The starting design is a 69-residue minibinder aimed at a bacterial ClbS/DfsB family four-helix bundle protein.

Starting binder: MEILTIEELKKLIKKYIKELKAKGYENDDDDGYQIFISIYYIDDNNEVHKIDGWFGIEILEFILEELDS

Target: MTPKNKDELISEIKKHFTTLRKDLEIFPAQLANRKQLEGQIKDTKASVNNLISYLIGRGDLVLKWERNFETPEELQLPEIGFKWNELGNLAQKFYKDYDHLDFSTLKALLRENNISIIKMLENHTNKELYEKARYTKRTFGRLVQLNTSSPYKNIRSRIRKYLKNTDTKK

Predicted starting complex, target first:
Amino acid sequence: MTPKNKDELISEIKKHFTTLRKDLEIFPAQLANRKQLEGQIKDTKASVNNLISYLIGRGDLVLKWERNFETPEELQLPEIGFKWNELGNLAQKFYKDYDHLDFSTLKALLRENNISIIKMLENHTNKELYEKARYTKRTFGRLVQLNTSSPYKNIRSRIRKYLKNTDTKK
Amino acid sequence: MEILTIEELKKLIKKYIKELKAKGYENDDDDGYQIFISIYYIDDNNEVHKIDGWFGIEILEFILEELDS
């Protein structure tokens, strides 16, 4: 469901994070750093740890944008040096940013990132999130959804596919 | 290697959005509904760029918006 207001946005973020977290809690830790999933760039491989790092990075962008809520002209979206069509390259940056952390630590950071985002959203009005465009032609609420609930859902799907294929190869 | 113009790329992205919607995927809310894209294109300044990654409907719509500006 595409959220249309603040309450629906927070509900969608919580829903998809909850399902992702449940899948990560049962995921075998010994597989978490194996580069056996398709990467964000053609002919590359990624690990589950890389995918968690990507989600943390996407959430970090949201929090960075919100810190500049009153000074949007100081931002380049999604990030300095990256366009929206370069998300694969941006994912490589996020993989590197967090590549020193283990599975348990990455899961904890992702949960802290999610909590911070929800807390930030609770401190904004529906008007600020959904009633005018900010940074782009879309509302800030839409930008938050694109960088939180949507990628949570997409990454969960990739993790579930990986486990299914790995069980088949036993 | 085929290098698309911006107009050819927009047409292809719109086609991919239609394909995802035809499968019943209105946005990125449904599990596993992304398309992999690895394509070169040339902009109005004759600079070559690459789109490479997994994309759902919502990010594809953002890319169309960026290409229109």

All structures and binding changes here are computed, not measured.

The binder's two strands lie against target loops around I41 and N85, and a binder loop reaches the target helix carrying K153 and S157. The binder's second helix turns hydrophobic side chains toward target W84 and L87, and glutamates toward target R138 and R142. Each trial edits the baseline, the best design so far.

## Trial 1: S38->H

Is S38->H an upgrade or a downgrade for binding? Neither; the prediction is a sideways move, and serine stays. On the first strand, S38 rests against target K42. The histidine variant cannot be placed reliably, so contacts do not explain the tie.

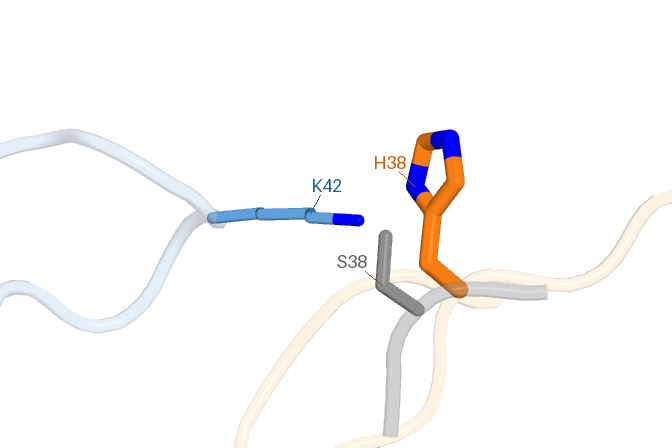
S38->H beside target K42, with the old side chain gray, the new one orange and target residues blue. The close-ups each come from a single predicted structure, whose polar contacts are dashed; a bond that most other predictions lack is treated as absent in the text.

## Trial 2: I59->D

What does I59->D do to binding? Predicted binding improves, and the variant becomes the baseline. On the second helix, isoleucine touches target W84 and L87. Aspartate keeps L87 and trades W84 for a salt bridge with target R58. The charge pair probably outweighs the lost packing, which includes that of binder E58 against target L146.

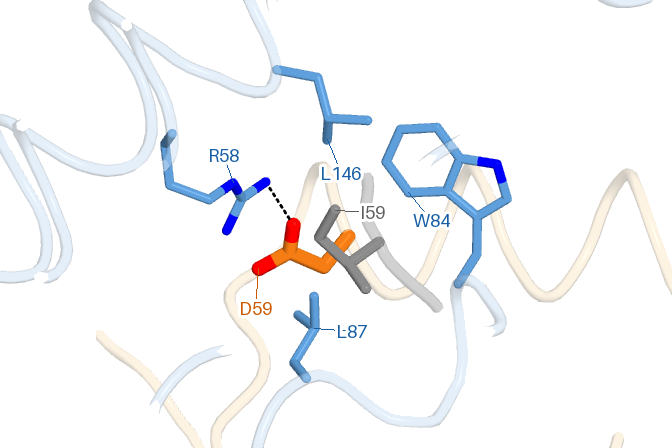
I59->D among target R58, W84, L87 and L146.

## Trial 3: F36->A, Y41->H

Do F36->A and Y41->H weaken the interaction? Yes, severely in the model, and both are discarded. On the baseline's first strand, F36 lies against target I41 and K42, and Y41 hydrogen-bonds to target N85. The variant has no dependable pose. Alanine removes a ring and histidine shortens the polar reach, so either could be responsible.

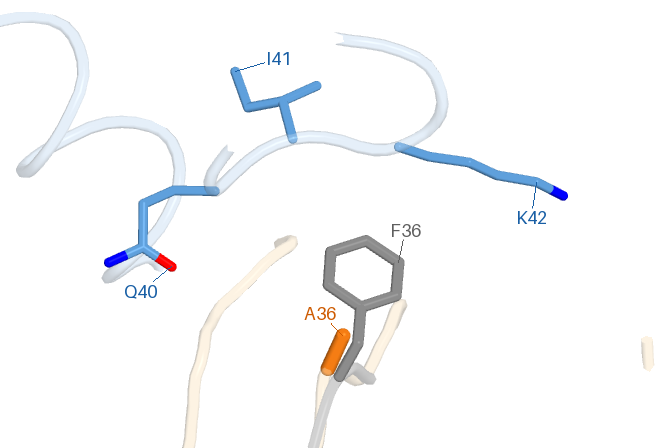
F36->A, overlaid on the earlier pose, near target Q40, I41 and K42.

## Trial 4: W54->Y, F62->D

Claim: W54->Y with F62->D beats the baseline. Agree or disagree? Disagree; predicted binding is far worse, and neither is kept. W54, on the second strand, contacts target E38, Q40 and R158 and hydrogen-bonds to the G39 backbone. Binder F62, on the second helix, nestles among target W84, R138, L143 and L146. No trustworthy pose emerges, but a smaller ring at 54 and a charge in a mostly oily patch are both plausible costs.

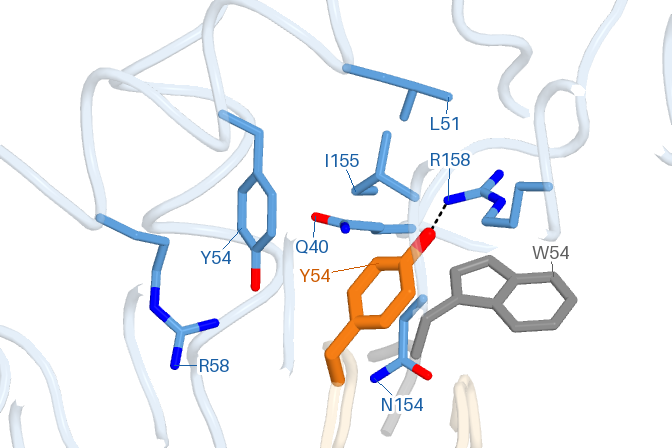
W54->Y with nearby target residues including Q40, N154 and R158.

## Trial 5: F62->M, I63->S

Is F62->M with I63->S an upgrade or a downgrade? A large predicted upgrade, and the new baseline. Flexible methionine keeps the ring's contacts with target W84, R138 and L146, losing L143. Next door, binder I63 only grazes target W84 and N85, whereas serine hydrogen-bonds to N85. Binder E58 also gains a hydrogen bond to target Q145. Slimmer side chains may seat the helix better, though the credit cannot be divided.

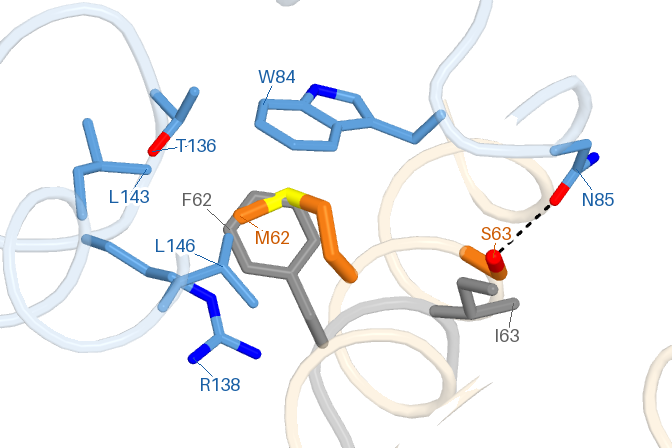
F62->M and I63->S near target W84, N85, R138, L143 and L146.

## Trial 6: Q34->E, I51->V

How does binding respond to Q34->E and I51->V? It improves in the model, and both are carried forward. Binder loop residue 34 still touches target N154, and second-strand residue 51 still touches target N85. Binder S63 now rests against N85 without its hydrogen bond. These contacts do not explain the gain, although glutamate may suit the positive charge around target R158.

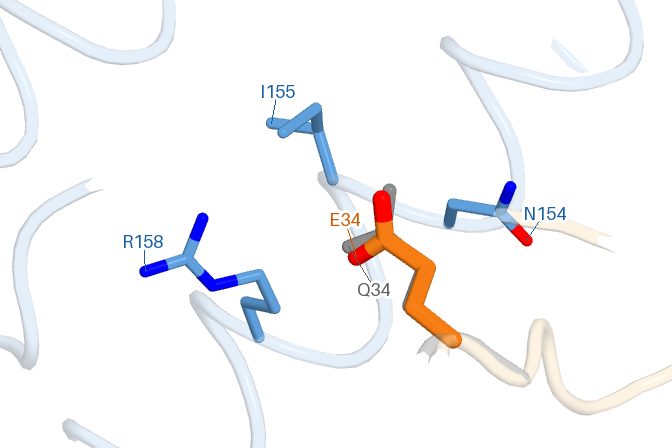
Q34->E beside target N154, I155 and R158.

## Trial 7: F36->L, D59->I

Do F36->L and D59->I weaken the interaction? Yes, it is predicted to weaken, so the baseline stands. Leucine holds target K42 but loses I41. Isoleucine regains target W84 at the expense of the R58 salt bridge. Binder loop residues 31 to 33 also lose their backbone hydrogen bonds to target K153, S157 and N154. New salt bridges to target R138 and R158 apparently fail to compensate.

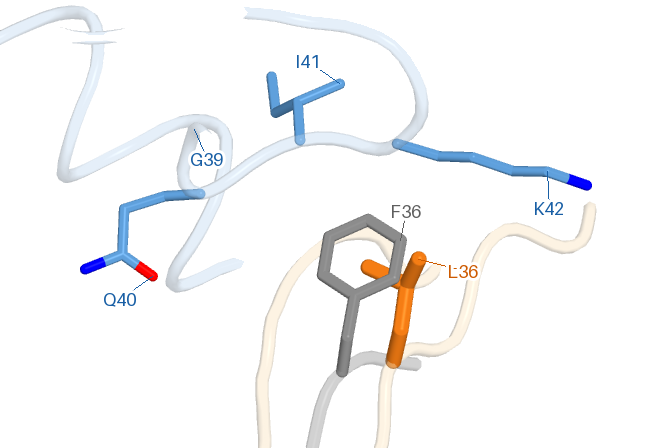
F36->L beside target G39, Q40, I41 and K42.

## Trial 8: Y41->R

Claim: Y41->R makes a better binder. Agree or disagree? Disagree; computed binding is far worse, and tyrosine stays. Y41 hydrogen-bonds to target N85, while the arginine variant has no reliable placement. Losing that bond, or bringing positive charge near target K83, could account for the drop.

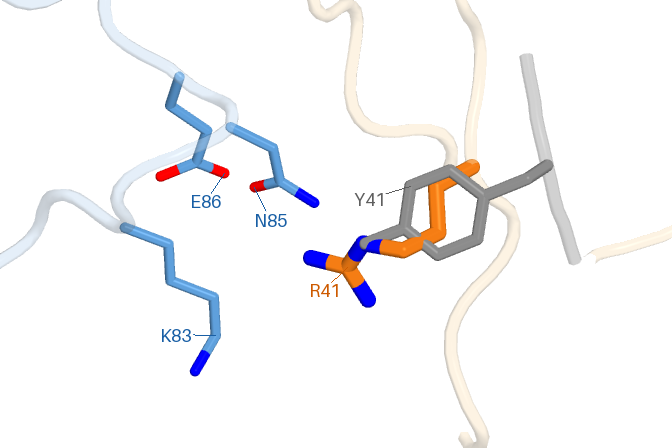
Y41->R near target K83, N85 and E86.

## Trial 9: F36->L, S63->I

Is F36->L with S63->I an upgrade or a downgrade? A predicted downgrade, so neither is adopted. Leucine again touches target K42 but not I41. Isoleucine adds target W84 to serine's N85 contact. Reduced strand packing or extra bulk on the helix could each be the cost.

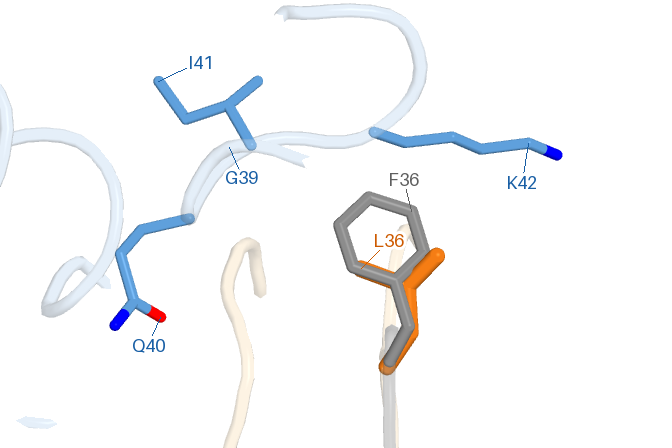
F36->L alongside the target stretch from G39 to K42.

## Trial 10: E34->Q, D52->P

What is the outcome of E34->Q with D52->P? Greatly impaired binding in the model, and both are dropped. In the baseline, E34 touches target N154, while D52 touches target I41 and forms backbone hydrogen bonds with target N85 and G88. The variant's pose is uncertain. Proline lacks an amide hydrogen and distorts strands, making it the likelier cause, though it is not tested alone.

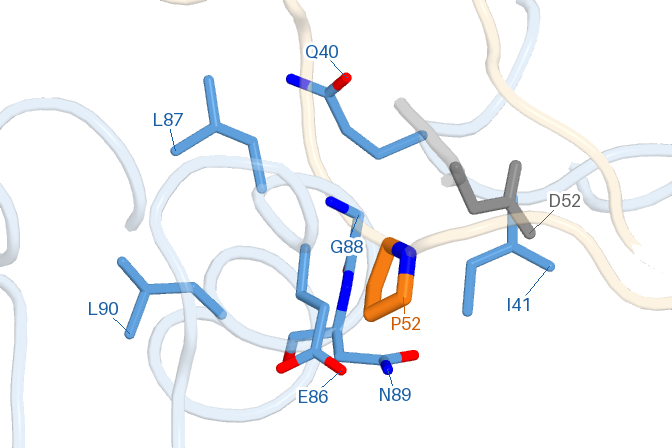
D52->P, overlaid on the earlier pose, near target I41, L87 and G88.

## Trial 11: E26->D, D59->V

Do E26->D and D59->V weaken the interaction? Yes, predicted binding falls sharply, and the baseline holds. Binder loop position 26 makes no lasting target contact with either side chain. Valine touches target W84 and L87 but cannot pair with R58, and hydrogen bonds to target K153, S157 and N85 disappear elsewhere. That points toward position 59, without clearing E26->D.

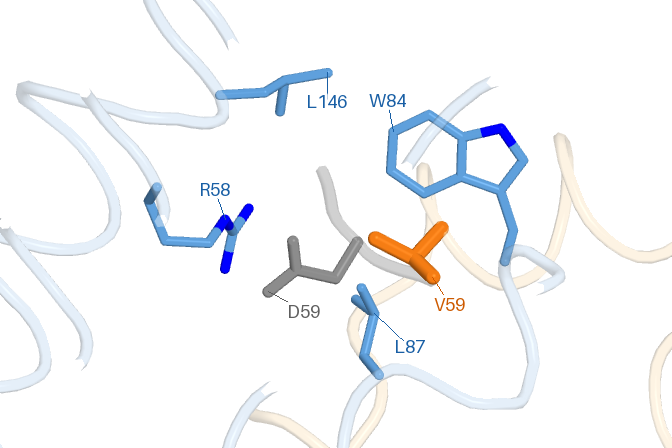
D59->V among target R58, W84, L87 and L146.

## Trial 12: S63->G, E66->V

Claim: S63->G with E66->V binds better than the baseline. Agree or disagree? Disagree; it is predicted to bind worse and is set aside. Glycine gives up target N85 and only brushes W84. On the same helix, binder E66 touches target K83 and W84 and hydrogen-bonds to the W84 and N85 backbone; valine retains only W84 packing. Lost polar anchoring and a floppier helix may both contribute.

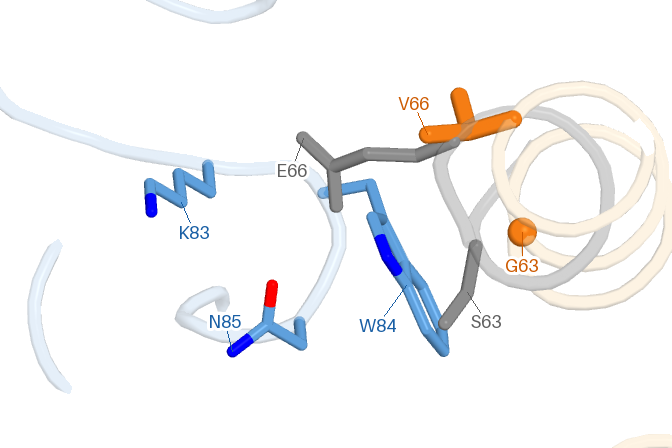
E66->V and S63->G beside target K83, W84 and N85.

## Trial 13: S63->I

Is S63->I alone an upgrade or a downgrade? A computed downgrade, so serine remains. Isoleucine keeps target N85 and adds W84, while binder M62 gains target T136 and L143. More contact is not necessarily better: a small polar side chain seems to suit this spot. This edit could also account for trial 9.

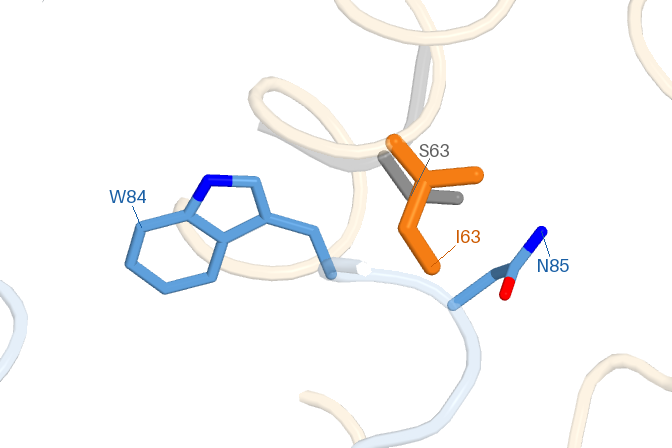
S63->I beside target W84 and N85.

## Trial 14: E34->F, W54->E

How do E34->F and W54->E affect binding? It is greatly impaired in the prediction, and neither is retained. Phenylalanine still touches target N154. Glutamate at 54 hydrogen-bonds to target Q40 and N154 and pairs with R158, but tryptophan's packing and its bond to target G39 vanish, as do the backbone bonds from binder residues 31 to 33. Polar links may be a poor substitute for the broad ring, although E34->F could share the blame.

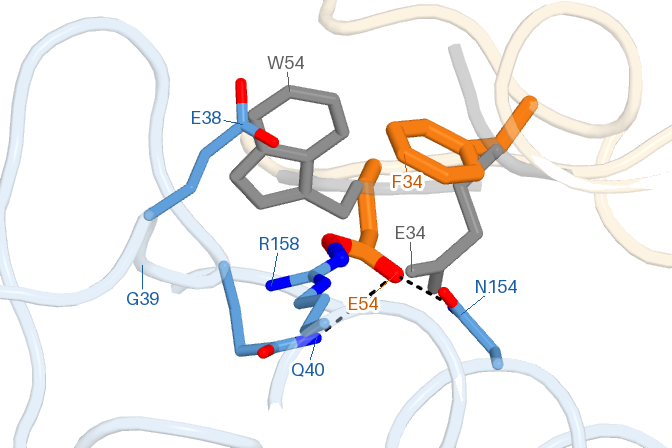
W54->E and E34->F among target E38, G39, Q40, N154 and R158.

## Trial 15: D59->I

Does D59->I alone weaken the interaction? Yes, modelled binding weakens, and aspartate stays. Isoleucine keeps target L87 and swaps the R58 salt bridge for W84 packing, while binder residues 31 to 33 again lose their backbone bonds. This mirrors trial 2 and supports the value of the charge pair. It could also explain trial 7, leaving the effect of F36->L unresolved.

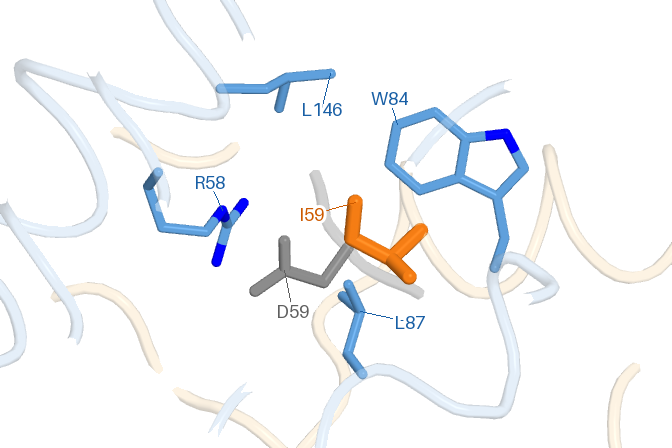
D59->I among target R58, W84, L87 and L146.

## Trial 16: E66->R

Claim: E66->R improves on the baseline. Agree or disagree? Disagree; expected binding is far worse, and glutamate is kept. E66 accepts hydrogen bonds from the backbone of target W84 and N85 and lies against K83. The variant yields no convincing pose, plausibly because arginine cannot accept those bonds and repels the lysine.

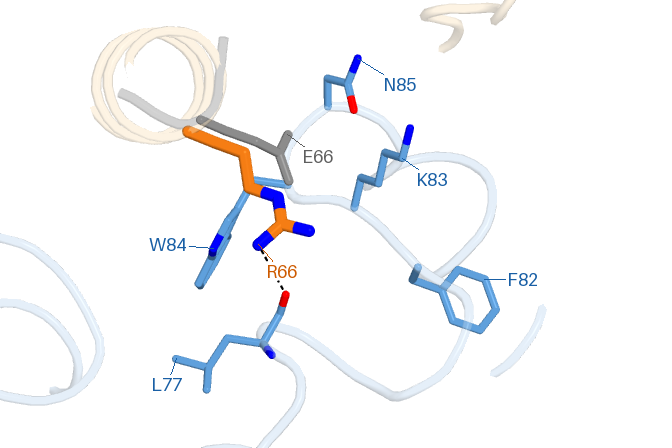
E66->R near target L77, F82, K83, W84 and N85.

## The resulting design

The best design comes from trial 6, carries Q34->E, I51->V, I59->D, F62->M and I63->S, and is predicted to bind far better than the start.

Final binder: MEILTIEELKKLIKKYIKELKAKGYENDDDDGYEIFISIYYIDDNNEVHKVDGWFGIEDLEMSLEELDS

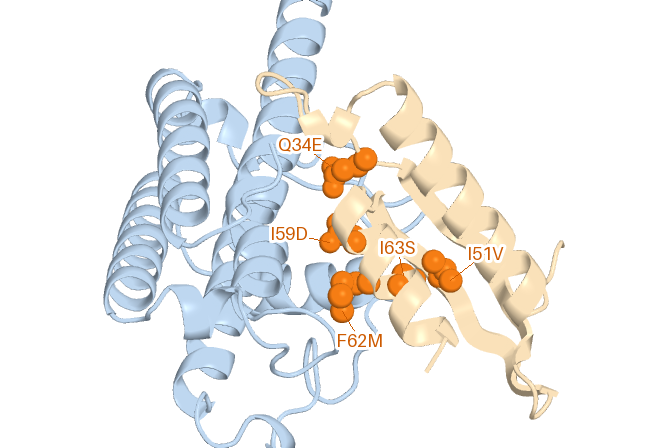
The final complex, with the target pale blue, the binder pale orange and side chains changed from the start as orange spheres.

On the binder's second helix, the predictions favor acidic side chains: D59 for target R58, and E66 for the target backbone at W84 and N85. Binder E61 and E65 also pair with target arginines, though neither is varied. The helix does best with hydrophobic M62 against target W84 and L146, together with small, polar S63.

Along the strands, the predictions favor Y41 for target N85 and, on the evidence of paired edits, aromatic F36 and W54 against the target loop from E38 to K42, with the backbone at binder position 52 free to hydrogen-bond. Binder E34 and V51 are supported only as a pair.

The predictions argue against arginine at binder positions 41 and 66, hydrophobic replacements at 59 and isoleucine at 63, and less certainly against proline at 52 and acidic residues at 54 or 62.